Two helices against an exposed strand surface: a minibinder for a fungal ERH-domain protein

The target is an enhancer of rudimentary-domain-containing protein from Mucorales, an order of fungi. The surface the binder covers is mostly β-strand. It mixes greasy side chains, several aromatic rings, a few charged groups, and strand backbone that can take part in hydrogen bonds. The binder is a 64-residue minibinder that lays two helices across this surface. Both the structures and the outcomes described here are computed; nothing has been measured in a laboratory.

Target sequence: MTVHTILLTQKDQSPASRTYFDYETIASAMDNIAGLYEQKLQQENPRLGEIQYRAEDLFHFIDSHKEFVALVFDPSSSNYRPRDKEWIKQSLLRHFSNARSDPPQPRQQHQQQRSRGGGGYHRQSRRW
Starting binder sequence: HLIAYPFRSLEEAINILGRLFFERRISKAQFRRLVMEAWQNADKARGRIYLSEDGRELEIEFFQ

Co-folded model of the target and the binder:
Amino acid sequence: MTVHTILLTQKDQSPASRTYFDYETIASAMDNIAGLYEQKLQQENPRLGEIQYRAEDLFHFIDSHKEFVALVFDPSSSNYRPRDKEWIKQSLLRHFSNARSDPPQPRQQHQQQRSRGGGGYHRQSRRW
Amino acid sequence: HLIAYPFRSLEEAINILGRLFFERRISKAQFRRLVMEAWQNADKARGRIYLSEDGRELEIEFFQ
Repeated sequence: MTVHTILLTQKDQSPASRTYFDYETIASAMDNIAGLYEQKLQQENPRLGEIQYRAEDLFHFIDSHKEFVALVFDPSSSNYRPRDKEWIKQSLLRHFSNARSDPPQPRQQHQQQRSRGGGGYHRQSRRW
Repeated sequence: HLIAYPFRSLEEAINILGRLFFERRISKAQFRRLVMEAWQNADKARGRIYLSEDGRELEIEFFQ
């Protein structure tokens, strides 16, 4: 059975910063939460190649939000159960501890690394 | 004719919408639209969700 998961976020004090996402599984939600942070890294460092980050960096990103809540569907009750930032962090750790990713490349400073010759999207590396 | 589903919190509103969606009474597009609207208005505690008999109209109303 799919575990439909809603992610409610609010970046800052303004209600205009509220967004929402939904996913068919918890695993997809965890991948996409990491993806939100990776997108932010790419936007802030558009000239850099691969940017390595640690779990603590992703967790700080989550903590910086005014609201960051997962609503996880429970089929036995037919209700969504709210999960706070701490639950999400634990779920991310479990999810990525099973990841098949290669070890991350040596870390580059956020402000200094740039790709020679090309912009372009590429996957950020996780150290988990 | 509209069927009304009262709610007293964001969680209740989302659970009503989830029930309607998984029972196939509303489309995924309708579900997503109203979840976003409820989240945008999350500071309001109460309201009603309205669904037409044919399932074509789905609306949400917030009370002060």

In the starting model, the binder's first helix places I14 on the target's L71 and Y80, N15 beside N79 and Y80, and F22 against H4 and F73. The second helix runs past the target's Y20, D22 and E24, with K28 and R32 facing the acids. Near its end, W39 sits among L8, T9, R18, T19 and E67, and D43 follows in a loop, paired with R18. Each trial below changes one binder residue in the template, meaning the best design so far.

Trial 1. Assume W to T at position 39 of the binder were introduced. Is binding to the target predicted to drop?
Prediction: yes, and by a large margin, so the starting design remains the template. W39 lies near the end of the second helix, packed on the target's L8, T9, R18, T19 and E67, and its side chain hydrogen-bonds to the backbone of T9 and T19. With T39, the model no longer settles on a reliable placement of the binder. The likely reason is size: threonine is far too small to replace that broad aromatic contact.

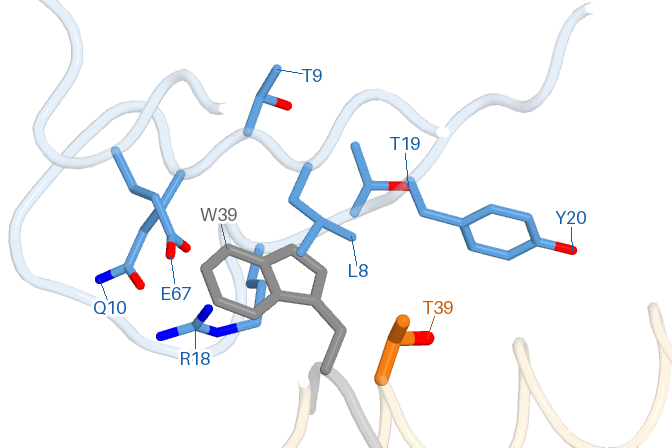
W to T at position 39, with the old side chain in gray, the new one in orange and target residues including L8, T9, R18, T19 and E67 in blue. Throughout, dashed lines are the polar contacts of just the one model drawn; the text follows the consensus of the predictions, so the two can differ.

Trial 2. Assuming the variant with W to Y at position 39 were built, would it beat the template at binding the target?
Prediction: probably not; it would fall short, and the template is unchanged. Y39 keeps the contacts with the target's L8, T9, R18 and T19, and adds a hydrogen bond to E67. It gives up the packing on E67 and the side chain's hydrogen bond to the backbone of T19. Tyrosine is aromatic but smaller than tryptophan, which may be why it fills this site less well.

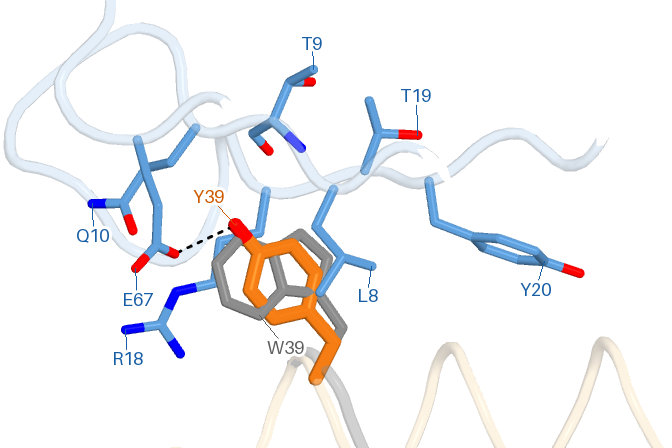
W to Y at position 39, shown with target residues L8, T9, R18, T19 and E67.

Trial 3. What is the effect of K to R at position 28 on binding to the target?
Prediction: neutral. The template stays as it is. K28, at the start of the second helix, forms salt bridges with the target's D22 and E24, and R28 forms the same two. Both side chains are long and positively charged, so it is plausible that either serves beside this acidic pair.

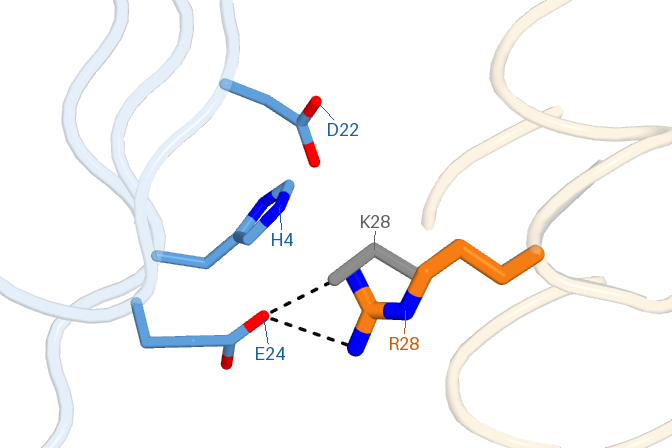
K to R at position 28, facing target residues D22 and E24, with H4 nearby.

Trial 4. A colleague wants this one checked: is the version with M to Q at position 36 a better binder than the template?
Prediction: yes, it's the better binder, and Q36 is carried forward. M36 sits on the second helix against the target's T19 and Y20. Q36 keeps the contact with Y20 but loses the one with T19. The contact list alone therefore doesn't explain the gain; a polar side chain may simply be more at ease here than a greasy one.

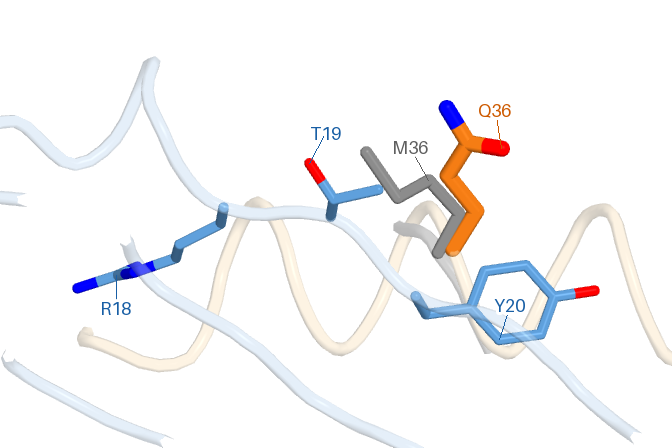
M to Q at position 36, beside target residues R18, T19 and Y20.

Trial 5. Tighter or looser binding after D to I at position 43?
Prediction: much looser, so the template with Q36 stands. D43 lies in the loop after the second helix, where its negative charge forms a salt bridge with the target's R18. Isoleucine has no charge to offer that arginine, which probably accounts for much of the loss. The model finds no dependable placement for this variant.

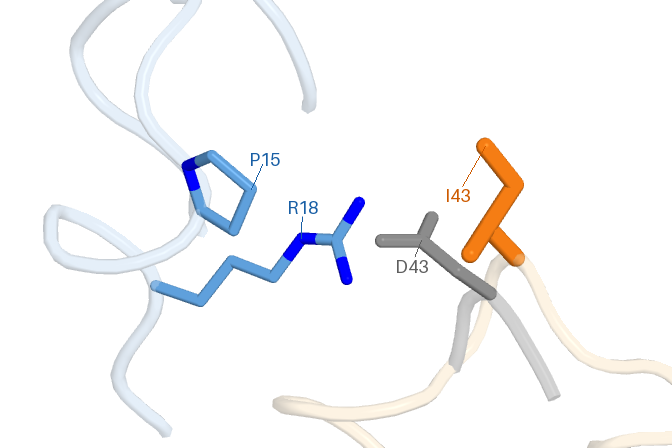
D to I at position 43, near target residues P15 and R18.

Trial 6. Rate R to Y at position 32: helps, hurts or neutral?
Prediction: hurts, and badly. The template is kept. R32, in the middle of the second helix, packs on the target's Y20 and D22 and forms a salt bridge with D22. Once it becomes tyrosine, the modelled complex loses its well-defined arrangement. An aromatic ring could in principle rest against Y20, but it cannot replace the positive charge facing D22, and that is the likely problem.

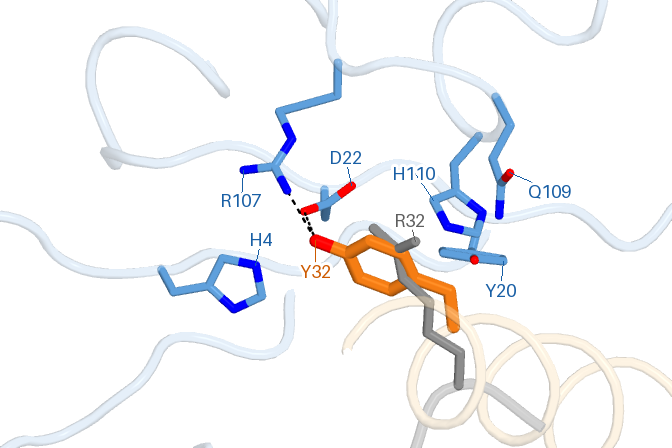
R to Y at position 32, with target residues Y20 and D22 among those drawn.

Trial 7. Suppose V to S at position 35 were introduced. Is binding to the target predicted to drop?
Prediction: no, it's predicted to rise, and S35 joins Q36 in the template. V35 touches the target's Y20 from the second helix, and so does S35. Elsewhere the model loses some contacts: F22 with H4, the K28 salt bridge with D22, and R32 with Y20. Nothing in these changes explains the improvement, so its cause stays open.

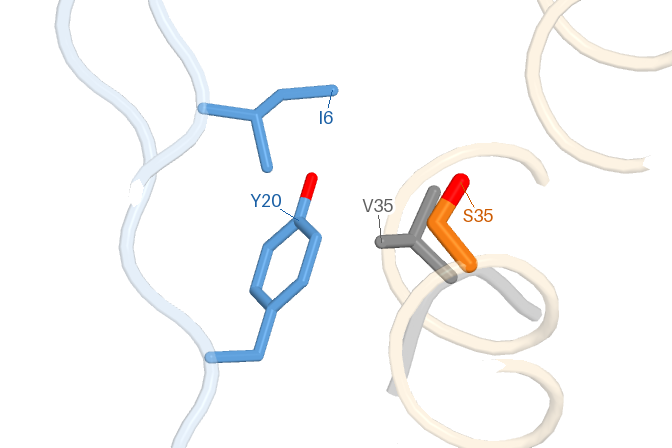
V to S at position 35, next to target residues I6 and Y20.

Trial 8. If W to Y at position 39 were built into this newer template, would it come out ahead at binding the target?
Prediction: probably not; it would fall short again, and the template keeps W39. In this background W39 also packs on the target's Y20. Y39 loses that contact, the packing on E67, the side chain's hydrogen bond to the backbone of T19, and the hydrogen bond from its own backbone to R18. It gains a hydrogen bond to E67, while F31 elsewhere loses its contact with I6. As before, the smaller ring seems to cover less of the site.

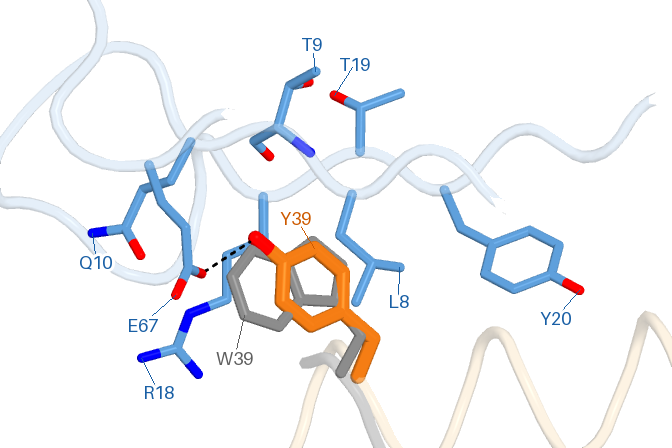
W to Y at position 39 in the newer template, with target residues L8, T9, R18, T19, Y20 and E67.

Trial 9. What does G to Q at position 18 do to binding to the target?
Prediction: negative. The template is unchanged. G18, on the first helix, makes only slight contact with the target's Y80. Q18 reaches further, packing on F73 and Y80 and hydrogen-bonding to Y80. At the same time, F22 loses F73 and F31 loses H4. The larger side chain may be crowding its neighbors, so that its own new contacts come at their expense.

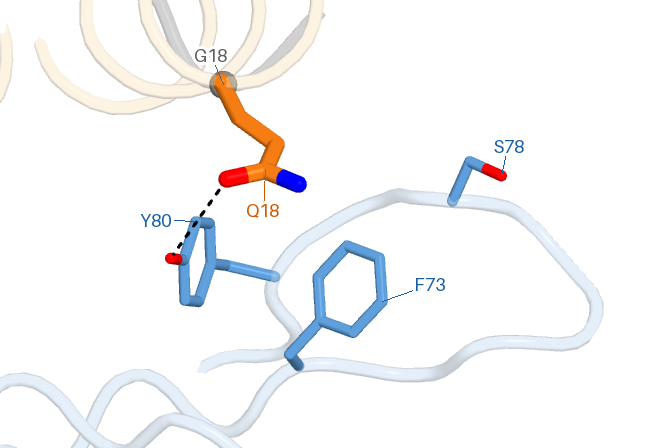
G to Q at position 18, near target residues F73, S78 and Y80.

Trial 10. Here is another to check for a colleague: does F to H at position 22 make a better binder than the template?
Prediction: yes, it's the better binder, and H22 is carried forward with Q36 and S35. F22, near the end of the first helix, packs on the target's F73. H22 keeps that contact and adds a hydrogen bond to Y80. Elsewhere, R32 regains its contact with Y20 while E11 loses P82. Histidine is both aromatic and polar, which could suit a spot between F73 and the hydroxyl-bearing Y80.

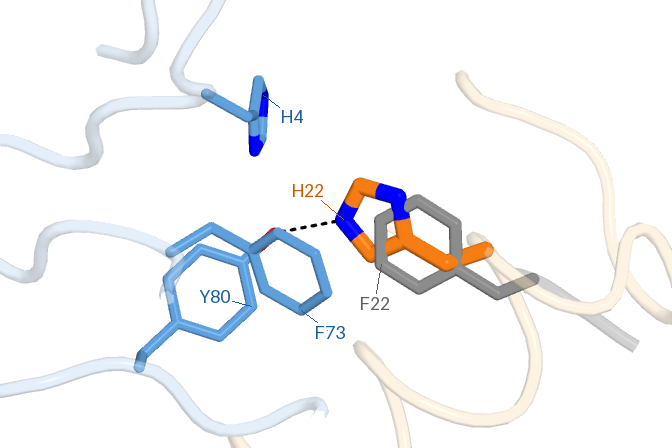
F to H at position 22, beside target residues H4, F73 and Y80.

Trial 11. Tighter or looser binding after H to V at position 22?
Prediction: far looser, so H22 stays in the template. V22 only grazes the target's F73 and has no hydrogen bond to Y80. E11 regains P82, but R32 loses Y20 and the backbone of W39 loses its hydrogen bond to R18. Valine is smaller and neither aromatic nor polar, so it probably cannot do what histidine does here.

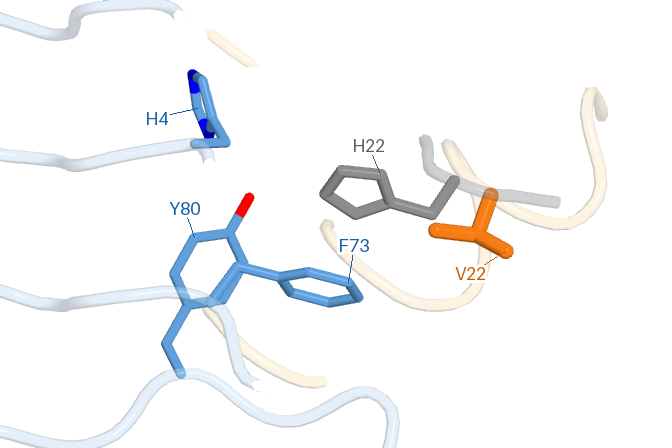
H to V at position 22, beside target residues H4, F73 and Y80.

Trial 12. Rate F to Y at position 21: helps, hurts or neutral?
Prediction: neutral, with no change to the template. F21 is on the first helix but has no lasting contact with the target, and neither does Y21. With no direct role at the interface, the added hydroxyl has little obvious way to alter binding.

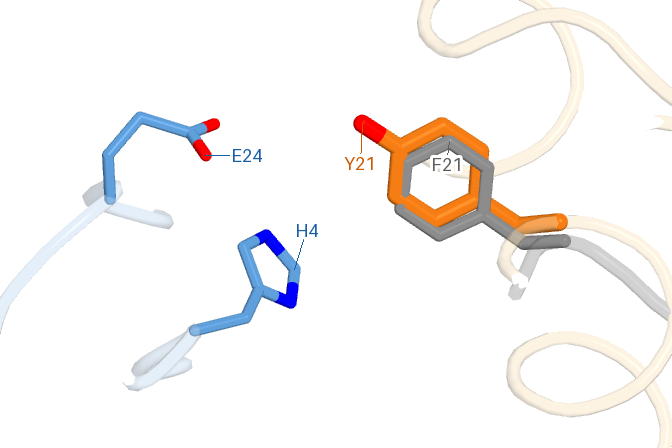
F to Y at position 21, with target residues H4 and E24 the nearest drawn.

Trial 13. Say E to K at position 37 were introduced. Would binding to the target be expected to drop?
Prediction: no, it's predicted to stay level, and the template is kept. E37 is on the second helix, away from the target, and K37 makes no steady contact either. Even a full reversal of charge appears to matter little at this distance.

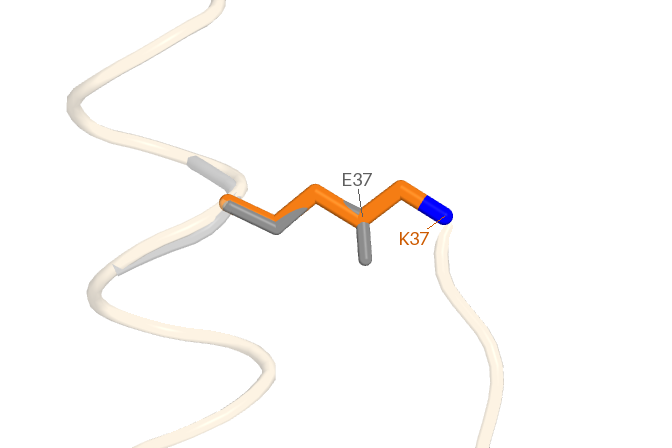
E to K at position 37, where no target residue is close enough to be drawn.

Trial 14. Would a design with N to L at position 15 outdo the template at binding the target?
Prediction: probably not; it would fall short, leaving the template as it was. N15, on the first helix, packs on the target's N79, and its side chain hydrogen-bonds to the backbone of Y80. L15 packs on L71 and Y80 instead. Around it, E11 gains L71, I14 exchanges Y80 for L8, H22 gains packing on Y80, and R32 loses its packing on Y20 and D22. Leucine's side chain cannot hydrogen-bond, and the added greasy contact seems not to make up for that.

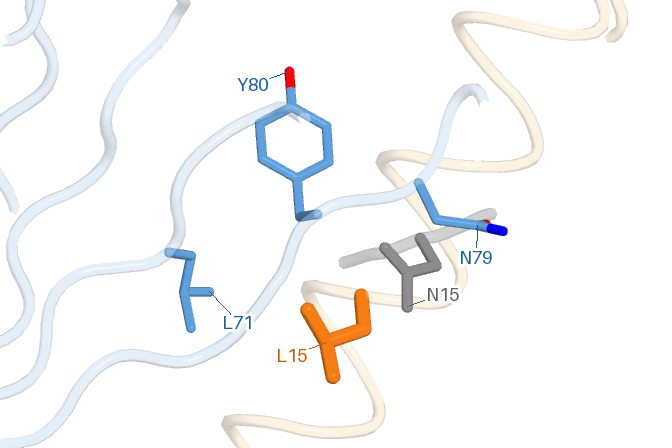
N to L at position 15, with target residues L71, N79 and Y80.

Trial 15. What does R to E at position 32 do to binding to the target?
Prediction: negative. The template keeps R32. E32 still packs on the target's Y20 and D22, but the salt bridge is gone and a negative charge now sits close to D22. Repulsion between like charges is the probable cause.

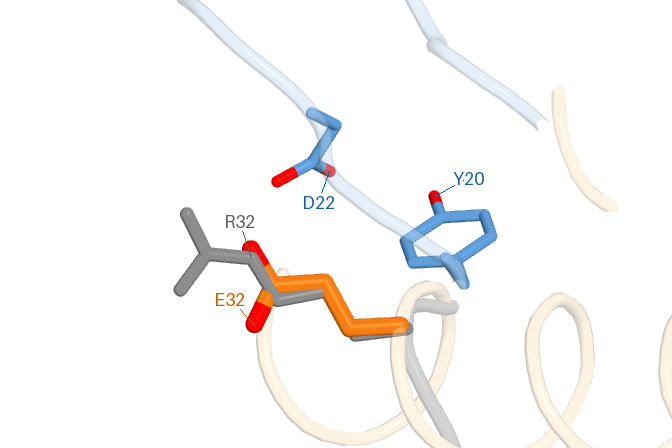
R to E at position 32, facing target residues Y20 and D22.

Trial 16. One last check for that colleague: is the version with Q to H at position 36 a better binder than the template?
Prediction: no, it's a poorer binder, and Q36 stays. Both Q36 and H36 pack on the target's Y20, so the contacts don't show why histidine does worse.

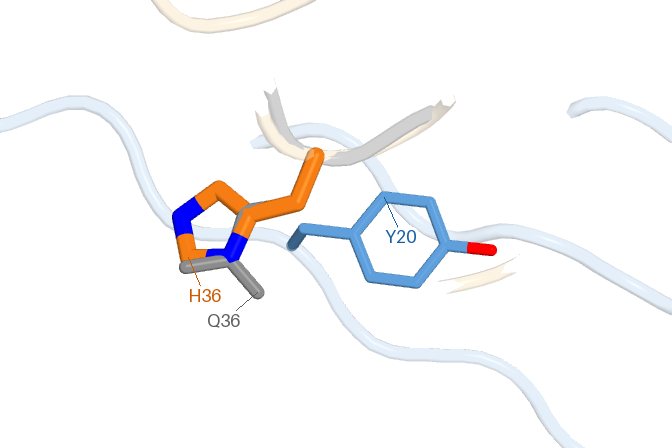
Q to H at position 36, against target residue Y20.

The best design overall is therefore the template that came out of trial 10. It carries three replacements, M to Q at position 36, V to S at position 35 and F to H at position 22, and is predicted to bind far better than the starting design.

Final binder sequence: HLIAYPFRSLEEAINILGRLFHERRISKAQFRRLSQEAWQNADKARGRIYLSEDGRELEIEFFQ

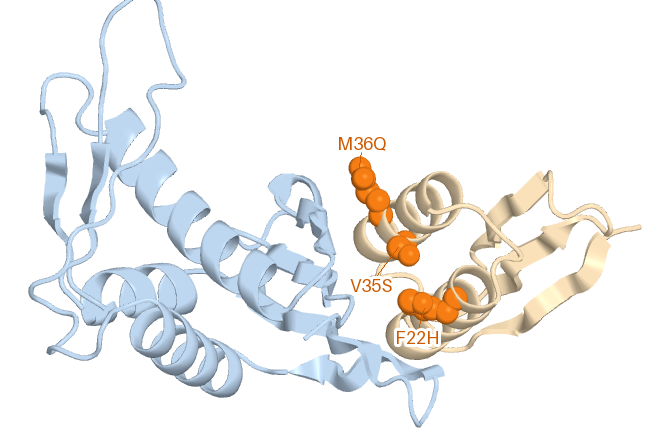
The whole final complex, with the target in pale blue, the binder in pale orange and the side chains that differ from the start as orange spheres.

What does this target want from a binder? The predictions favor a large aromatic anchor at position 39: tryptophan beats tyrosine in two templates, and threonine fails badly. They favor a positive charge at position 32, facing the target's D22, where both tyrosine and glutamate lose. At position 28, near D22 and E24, lysine and arginine look interchangeable. At position 43, an acid to pair with the target's R18 is favored over isoleucine, the only alternative tried.

On the first helix, position 15 favors asparagine, which can hydrogen-bond to the backbone of Y80, over leucine. Position 22 favors histidine, which meets both F73 and Y80; phenylalanine is second to it, and valine is much poorer. Position 18 is better left as glycine than filled with glutamine.

Around the target's Y20, serine is favored over valine at position 35, and glutamine over methionine or histidine at position 36, though the contacts don't settle why. Positions 21 and 37 tolerate the single replacement tried at each. The main things to avoid are shrinking the anchor at 39, losing the charges opposite D22 and R18, and assuming that more contacts at one position mean better binding overall.